The target is a CheW-like domain-containing protein from Erwiniaceae.

Target sequence: MSIQHLLLSTDGGAVIIESEQLESELVIPPHLQTLTGGEADSDIGHRVAVTKHYCKGRYYAVALDRHAASNEIDDVIDLLHPAPLE

Starting binder sequence: DELKPLYVKFRREGDNLRIFMKFEKDGKIKTLEAIYTEDGEIIKVESDLEEEDEEEGLRKIERFLARQ

In silico complex, binder last:
Amino acid sequence: MSIQHLLLSTDGGAVIIESEQLESELVIPPHLQTLTGGEADSDIGHRVAVTKHYCKGRYYAVALDRHAASNEIDDVIDLLHPAPLE
Amino acid sequence: DELKPLYVKFRREGDNLRIFMKFEKDGKIKTLEAIYTEDGEIIKVESDLEEEDEEEGLRKIERFLARQ
């Protein structure tokens, strides 16, 4: 079973990242950053904390690699429909 | 058989909103790019989706915009 994590990336977008289990942190490799349209300014991956975000009666795994207001997170969930945690 | 959203990015371009999405369908990654005016009218659509899937992708975007 895989857990979908919603990453709000530094390029201003959002992507679903799957793991075998709910992570406390995502390790963001440099080439994933280039897939989101930015240059890989870091030749070393970095870590992004995962939080549980409550939206419309469900919890979602969300990692913020940039600032995002709660309503922006909610909007992204409505567009991408990541699988909720429960 | 369902169009599964994987990625979204919004860019403001003057008074317009450019939306780029990636989807998965049948194990393949598809893209959709659309530009909407501030009034919600579409002025550009470009995708590698079949017509039915492109319409579904646009419905998802427009439902989101209507909530705003």

Every structure and outcome here comes from a predictive model, and nothing was measured in a binding experiment.

## Variant 1: M21W

The binder's M21, in its second strand, rests against target L79. What does M21W do to binding?

Prediction: Decline, and a large one. The model can no longer place the binder on the target with confidence. Tryptophan's rigid double ring may be too bulky for a space that suits flexible methionine. The starting design remains the parent sequence.

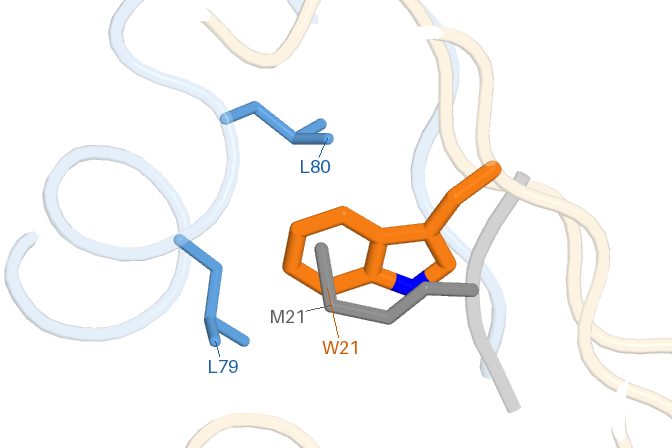
M21W near target L79 and L80, with the old side chain in gray, the new one in orange and target residues in blue. The close-ups each come from a single predicted structure, whose polar contacts are dashed; only those that persist from model to model count as bonds in the text.

## Variant 2: I61V

I61, in the binder's helix, just grazes target L79. Which label fits I61V: beneficial, detrimental or neutral?

Prediction: Detrimental. Valine, one carbon smaller, makes no lasting contact with the target. Binder Y7 picks up target T36 and binder K22 picks up target L35, but these apparently do not compensate. The extra carbon may support packing around L79, and isoleucine stays.

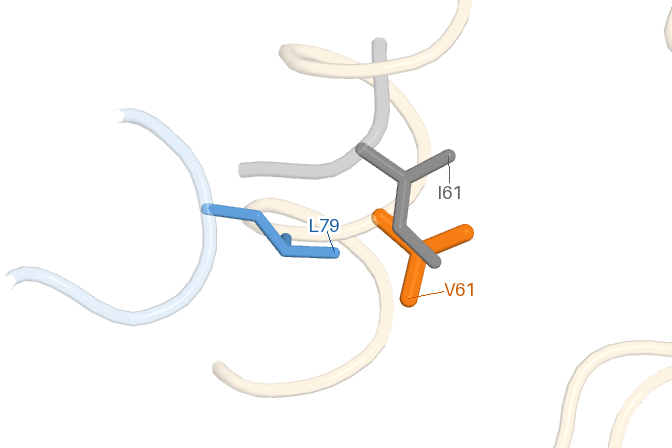
I61V beside target L79.

## Variant 3: K60R

K60, also in the binder's helix, only brushes target L79. Does K60R tighten or loosen binding?

Prediction: Tightened, by the look of it. Arginine hydrogen-bonds to the backbone of target L79 and to H81, in the loop just beyond that helix. It keeps lysine's charge, but its longer reach and broad guanidinium group probably let it meet acceptors that lysine misses. K60R joins the parent sequence.

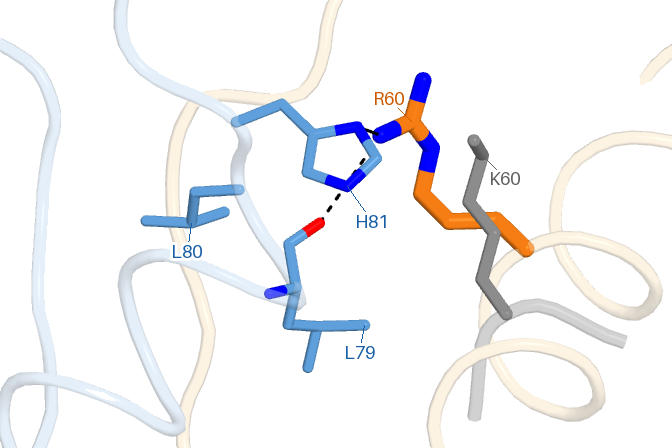
K60R with target L79, L80 and H81.

## Variant 4: K22T

In the new parent sequence, K22 in the binder's second strand lies against target T36 and hydrogen-bonds to it. Is K22T good or bad for binding?

Prediction: Bad, by a wide margin. Threonine has no stable target contact, and binder K9 loses its hydrogen bond to the backbone of target D11. Threonine suits a strand, but it is probably too short to reach T36. The edit is dropped.

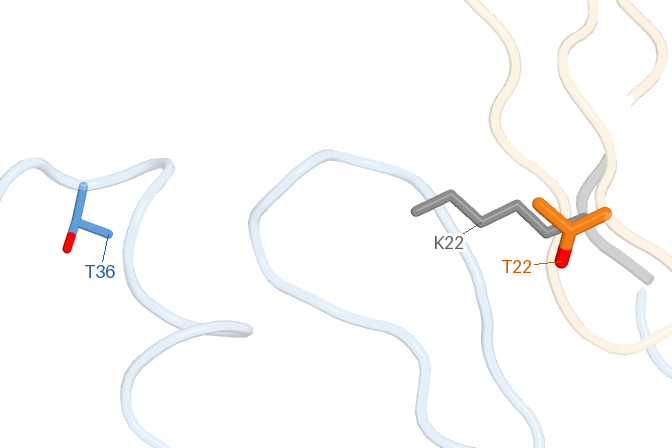
K22T and target T36.

## Variant 5: I29G

I29, in the binder's third strand, also leans on target T36. Could I29G cost the binder some of its grip?

Prediction: Yes, the grip loosens. Glycine loses touch with the target, and binder K9 again gives up its bond to target D11, although binder R67 gains a salt bridge with target D75. Removing the branched side chain likely costs both nonpolar contact and strand stability. I29 is retained.

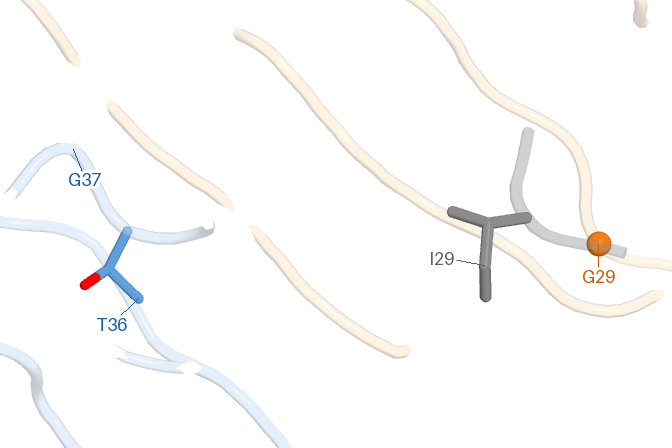
I29G with target T36 and G37.

## Variant 6: R60Q

The binder's R60 hydrogen-bonds to target H81 and the backbone of L79. Would you expect R60Q to help the binder engage?

Prediction: No, it should hinder engagement. Glutamine makes neither bond and only skims L79, much as lysine does. Since positively charged lysine and neutral glutamine both fall behind, arginine's length and geometry seem to matter beyond charge alone. R60 stays.

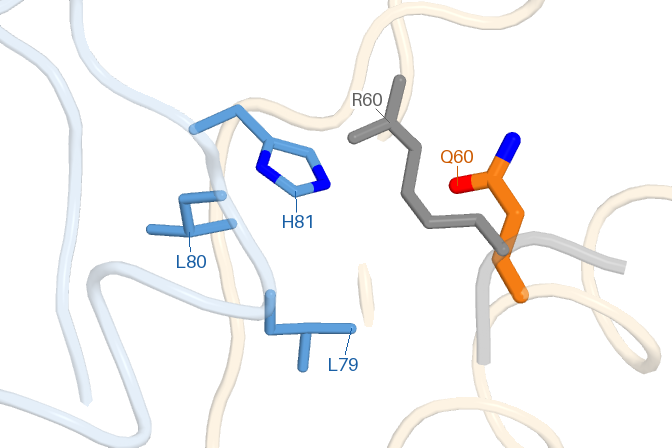
R60Q beside target L79, L80 and H81.

## Variant 7: Q68L

Q68, the binder's last residue, makes only glancing contact with target D75 in this parent sequence. What verdict describes the effect of Q68L on binding?

Prediction: Decline. Leucine touches D75 just as lightly, so the contacts offer little explanation. A nonpolar side chain may be a poor neighbor for a carboxylate, to which glutamine can donate a hydrogen bond. Glutamine is kept.

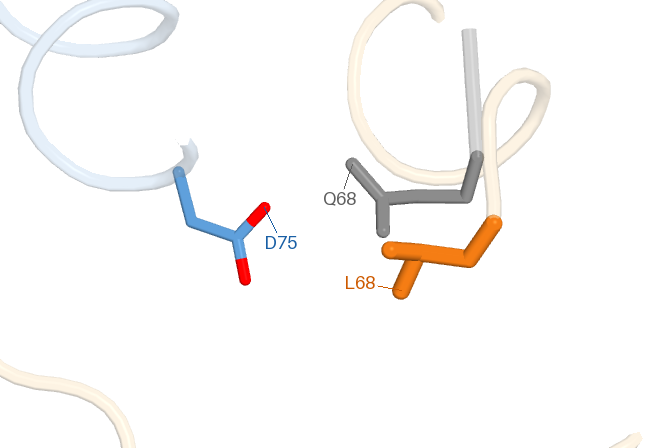
Q68L next to target D75.

## Variant 8: K22H

Binder K22 meets target T36 through both packing and a hydrogen bond. Is K22H beneficial, detrimental or neutral?

Prediction: Detrimental, though less so than K22T. Histidine holds no steady contact with the target, and binder Y7 slips off target G13. Both replacements can form hydrogen bonds, but both are shorter than lysine and usually uncharged, so reach or charge may be what counts. K22 stays.

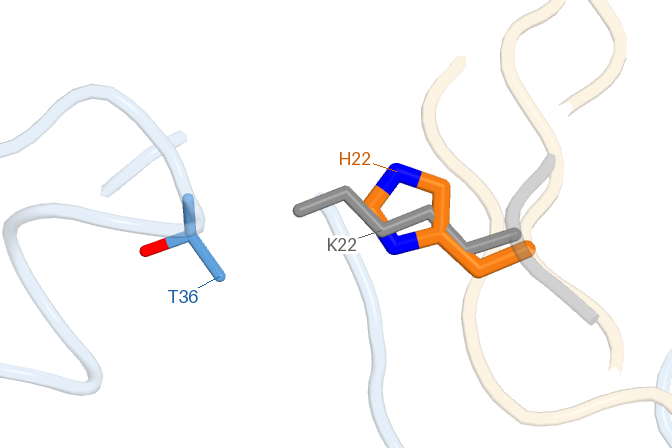
K22H near target T36.

## Variant 9: K9M

K9, in the binder's first strand, hydrogen-bonds to the backbone of target D11 and lies across G12 and G13. With K9M, is binding tightened or loosened?

Prediction: Loosened, it appears. Methionine only grazes D11 and G13. Binder Y7 also loses target G13, while binder Q68 gains a hydrogen bond to target D75. Methionine resembles lysine in shape but lacks its amino tip, which may be part of the problem. The parent sequence is unchanged.

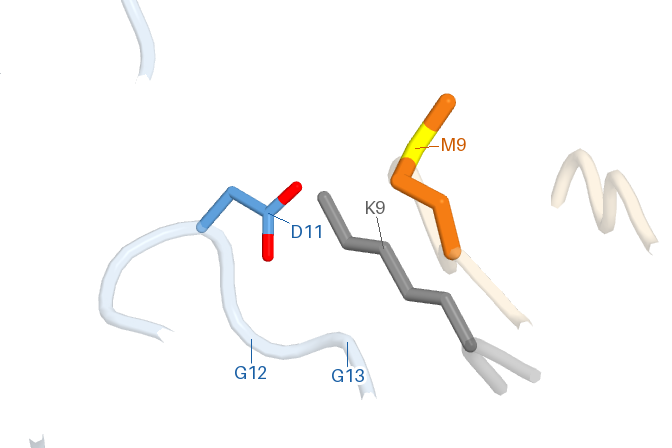
K9M with target D11, G12 and G13.

## Variant 10: K9R

K9R gives the binder a different positive side chain where lysine touches target D11, G12 and G13. Good or bad for binding?

Prediction: Bad, and severely so. Arginine keeps the bond to the D11 backbone and the contact with G13, losing only G12. That small difference does not explain so large a decline, but it shows that charge and a hydrogen bond are not enough here. Lysine stays.

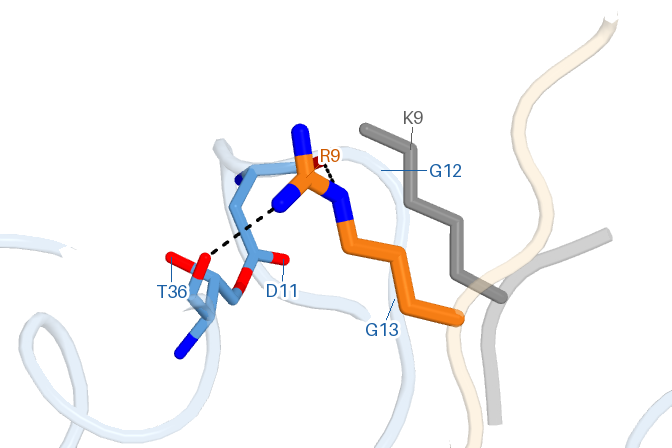
K9R among target D11, G12, G13 and T36.

## Variant 11: V8Y

V8, in the binder's first strand, forms a backbone hydrogen bond with target A14 and sits against L80. Could V8Y weaken the binder's grip?

Prediction: Yes, the grip loosens greatly. Tyrosine keeps the backbone bond and touches target G13, A14, V76, L79 and L80. However, binder Y7 loses G13 and A14, and binder K9 loses its bond to target D11. The ring probably crowds the space between the target's strand and helix, displacing its neighbors, so more contact need not mean a better fit. V8 is retained.

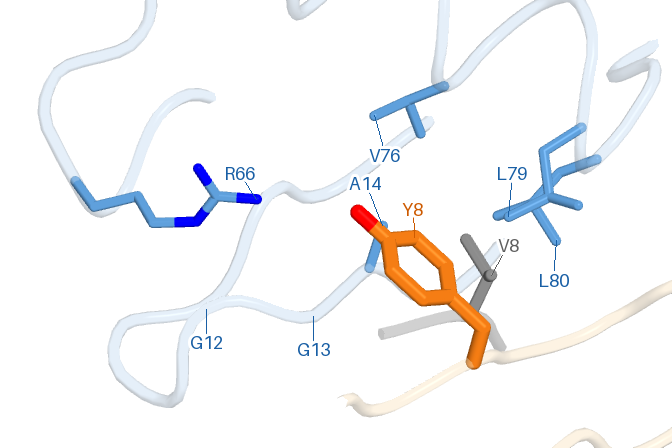
V8Y surrounded by target G12, G13, A14, R66, V76, L79 and L80.

## Variant 12: I29H

The binder's I29 rests on target T36. Should I29H help the binder engage?

Prediction: No, it should hinder engagement. Histidine finds no lasting target contact. As with glycine, binder Y7 loses target G13 and binder K9 loses its bond to target D11. Since a polar ring and a missing side chain have similar effects, isoleucine's branched, nonpolar shape seems to be what fits. The edit is set aside.

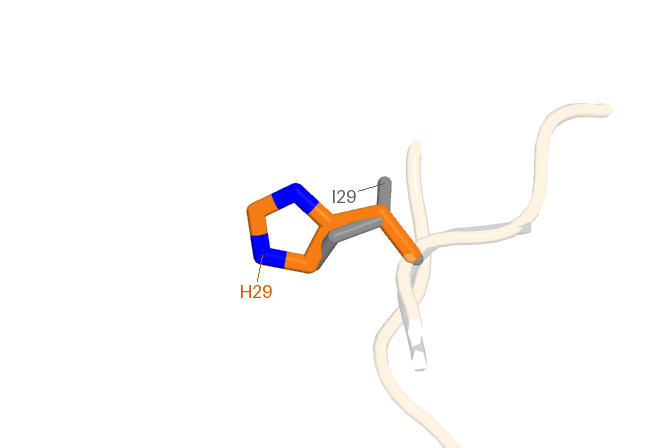
I29H, with the old binder overlaid on the new pose and no target residue near enough to draw.

## Variant 13: K9L

Binder K9 runs past target G12 and G13 and bonds to the D11 backbone. How does K9L affect binding?

Prediction: Decline, a steep one. Leucine touches D11 and G12 but cannot make the side-chain hydrogen bond. As with K9M, binder Y7 loses target G13 and binder Q68 gains a bond to target D75. Taken together, the three replacements suggest that this spot prefers lysine's combination of a slender chain and a small charged tip. K9 stays.

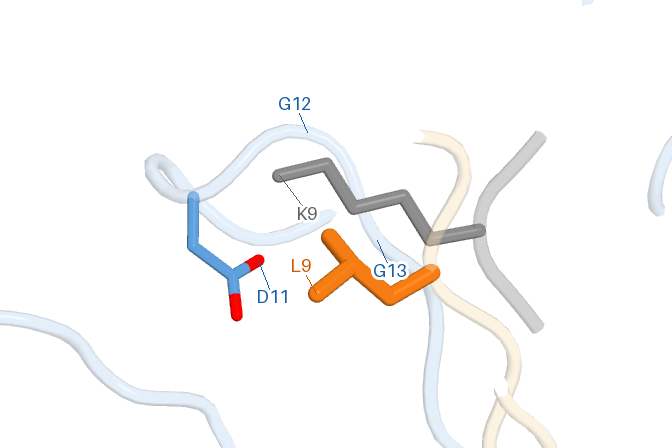
K9L beside target D11, G12 and G13.

## Variant 14: K4P

K4, early in the binder's first strand, has no regular contact with the target. Would you label K4P beneficial, detrimental or neutral?

Prediction: Neutral. Proline also stays clear of the target. Elsewhere, binder L6 and K22 reach target L35 and binder K9 forms a salt bridge with target E39, while binder Y7 loses target A14 and V15. These shifts may cancel out. With no clear gain, the edit is not carried forward.

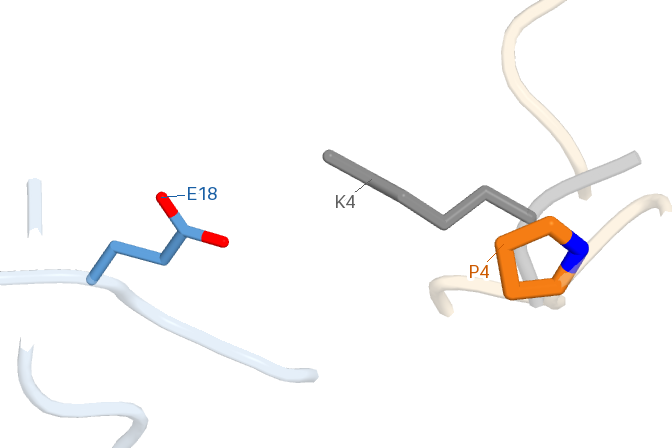
K4P with target E18.

## Variant 15: M21A

In the current parent sequence, binder M21 lightly touches target L79 and L80. Does M21A tighten or loosen binding?

Prediction: Loosened, and apparently by a great deal. As with tryptophan, the model finds no reliable placement for the binder. Such light contacts hardly account for this. With both larger and smaller residues faring poorly, methionine may be filling a space that holds the binder's own surface in shape. It is kept.

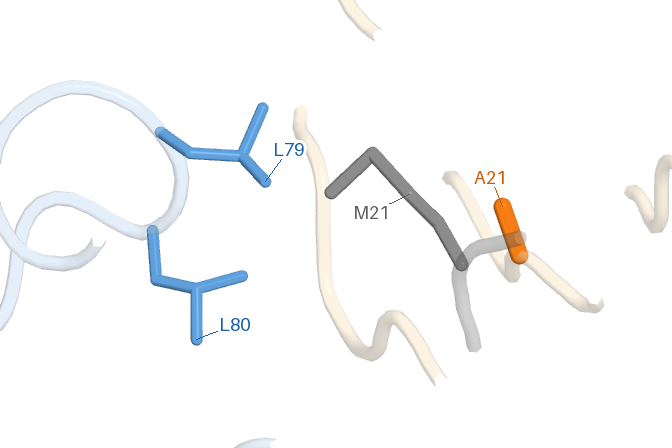
M21A near target L79 and L80.

## Variant 16: Y7E

Y7, in the binder's first strand, hydrogen-bonds to target D11 and lies along D11, G13, A14 and V15. Is Y7E good or bad for binding?

Prediction: Good. Glutamate keeps only the V15 contact, and binder K9 loses target G13 and its bond to D11. Meanwhile, binder V8 settles against target A14 and binder Q68 hydrogen-bonds to target D75. Removing the ring may let the strands sit together more comfortably, though the contacts do not establish why the trade pays. Y7E joins K60R in the parent sequence.

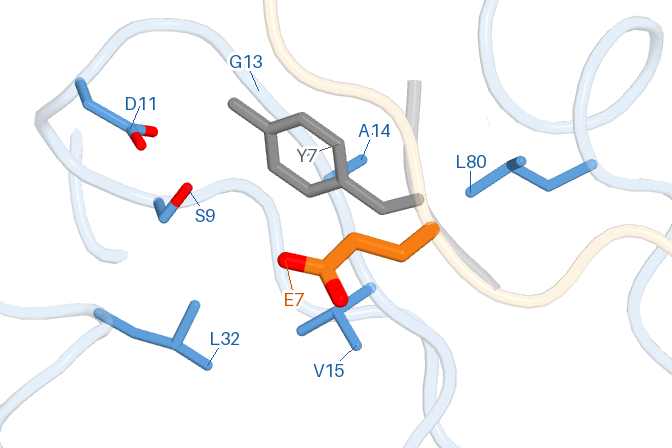
Y7E with target S9, D11, G13, A14, V15, L32 and L80.

## Variant 17: Q68R

The binder's Q68 now hydrogen-bonds to target D75. Could Q68R cost the binder some grip?

Prediction: Yes, the grip loosens. Arginine looks like a natural partner for aspartate, yet it forms no salt bridge and merely brushes D75. Together with Q68L, this suggests that a polar side chain of glutamine's length is better placed here. Q68 stays.

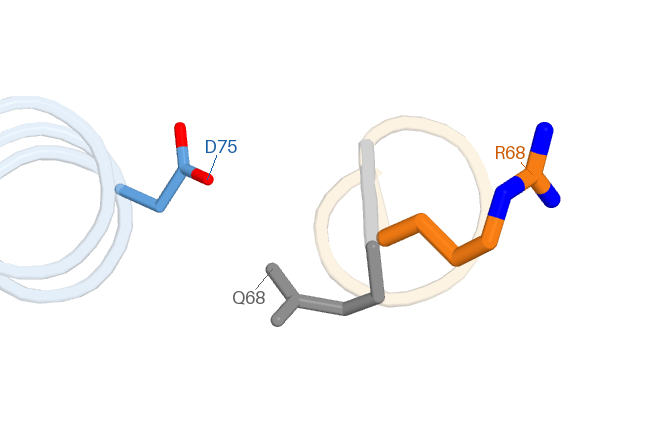
Q68R beside target D75.

## Variant 18: E7T

Binder E7 lies against target V15. Would you expect E7T to help engagement?

Prediction: No, it should hinder engagement. Threonine touches V15 too, so the contacts leave the decline unexplained. Being smaller than tyrosine is evidently not the whole story, and glutamate's charge or flexibility may contribute. E7 is retained.

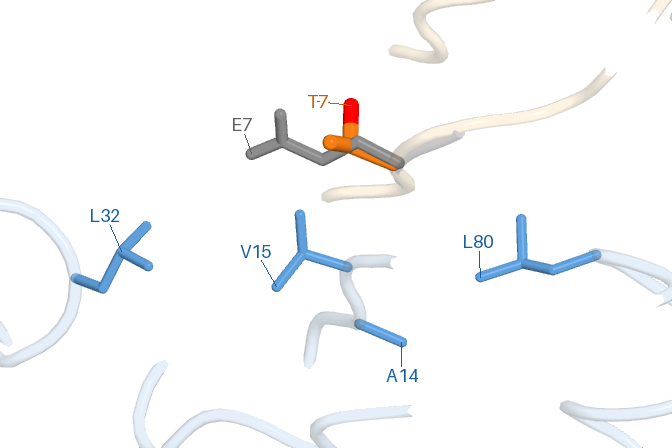
E7T with target A14, V15, L32 and L80.

## Variant 19: F64Y

F64, in the binder's helix, nestles against D75, V76 and L79 of the target's helix. Describe the effect of F64Y on binding.

Prediction: Improvement. Tyrosine touches the same residues and shows no new hydrogen bond to the target, so the contacts do not reveal the cause. Its ring preserves the packing, and its hydroxyl may suit the polar surroundings of D75. F64Y is carried forward.

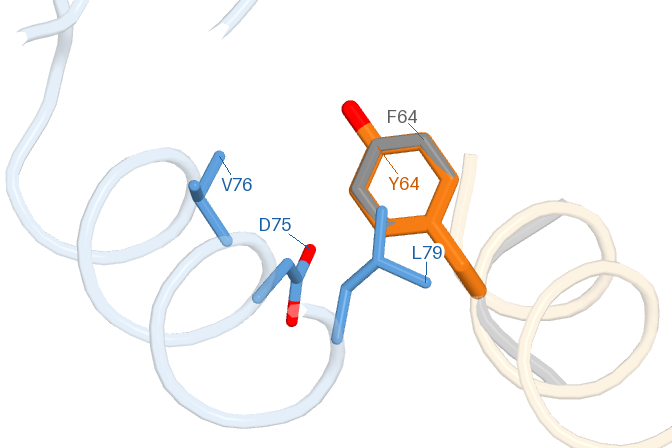
F64Y against target D75, V76 and L79.

## What this target wants

The best design combines Y7E, K60R and F64Y, and is predicted to bind far better than the starting design, with a confidently modelled interface.

Final binder sequence: DELKPLEVKFRREGDNLRIFMKFEKDGKIKTLEAIYTEDGEIIKVESDLEEEDEEEGLRRIERYLARQ

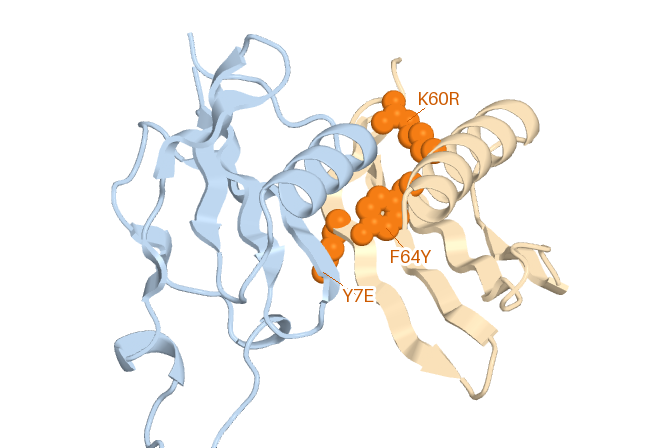
The final complex, with the target in pale blue, the binder in pale orange and the side chains that differ from the start as orange spheres.

The predictions favor a binder that pairs with the target's strand while covering the neighboring helix. Binder L6 and V8 make the backbone hydrogen bonds, to target I16 and A14 respectively. Position 8 does better with compact valine than with tyrosine, and position 7, over target V15, does best with glutamate.

On the target's helix, L79 and L80 form a nonpolar patch covered by binder P5, V8, M21 and Y64. The predictions favor medium-sized methionine at binder position 21, isoleucine at 61 and tyrosine at 64. Around that patch they favor polar side chains of suitable reach: arginine at 60 to bond with the target's L79 backbone, and glutamine at 68 for target D75. Binder R67 forms salt bridges with target D75 and D78 despite lying near the like charge of target K56, although no variant tests it.

Binder K9, K22 and I29 are not among the final design's main contacts, yet every replacement tried for them is predicted to weaken binding, so they are best kept. The predictions also argue against crowding position 8, greatly enlarging or shrinking position 21, and assuming that a conserved charge or an extra contact guarantees a good fit.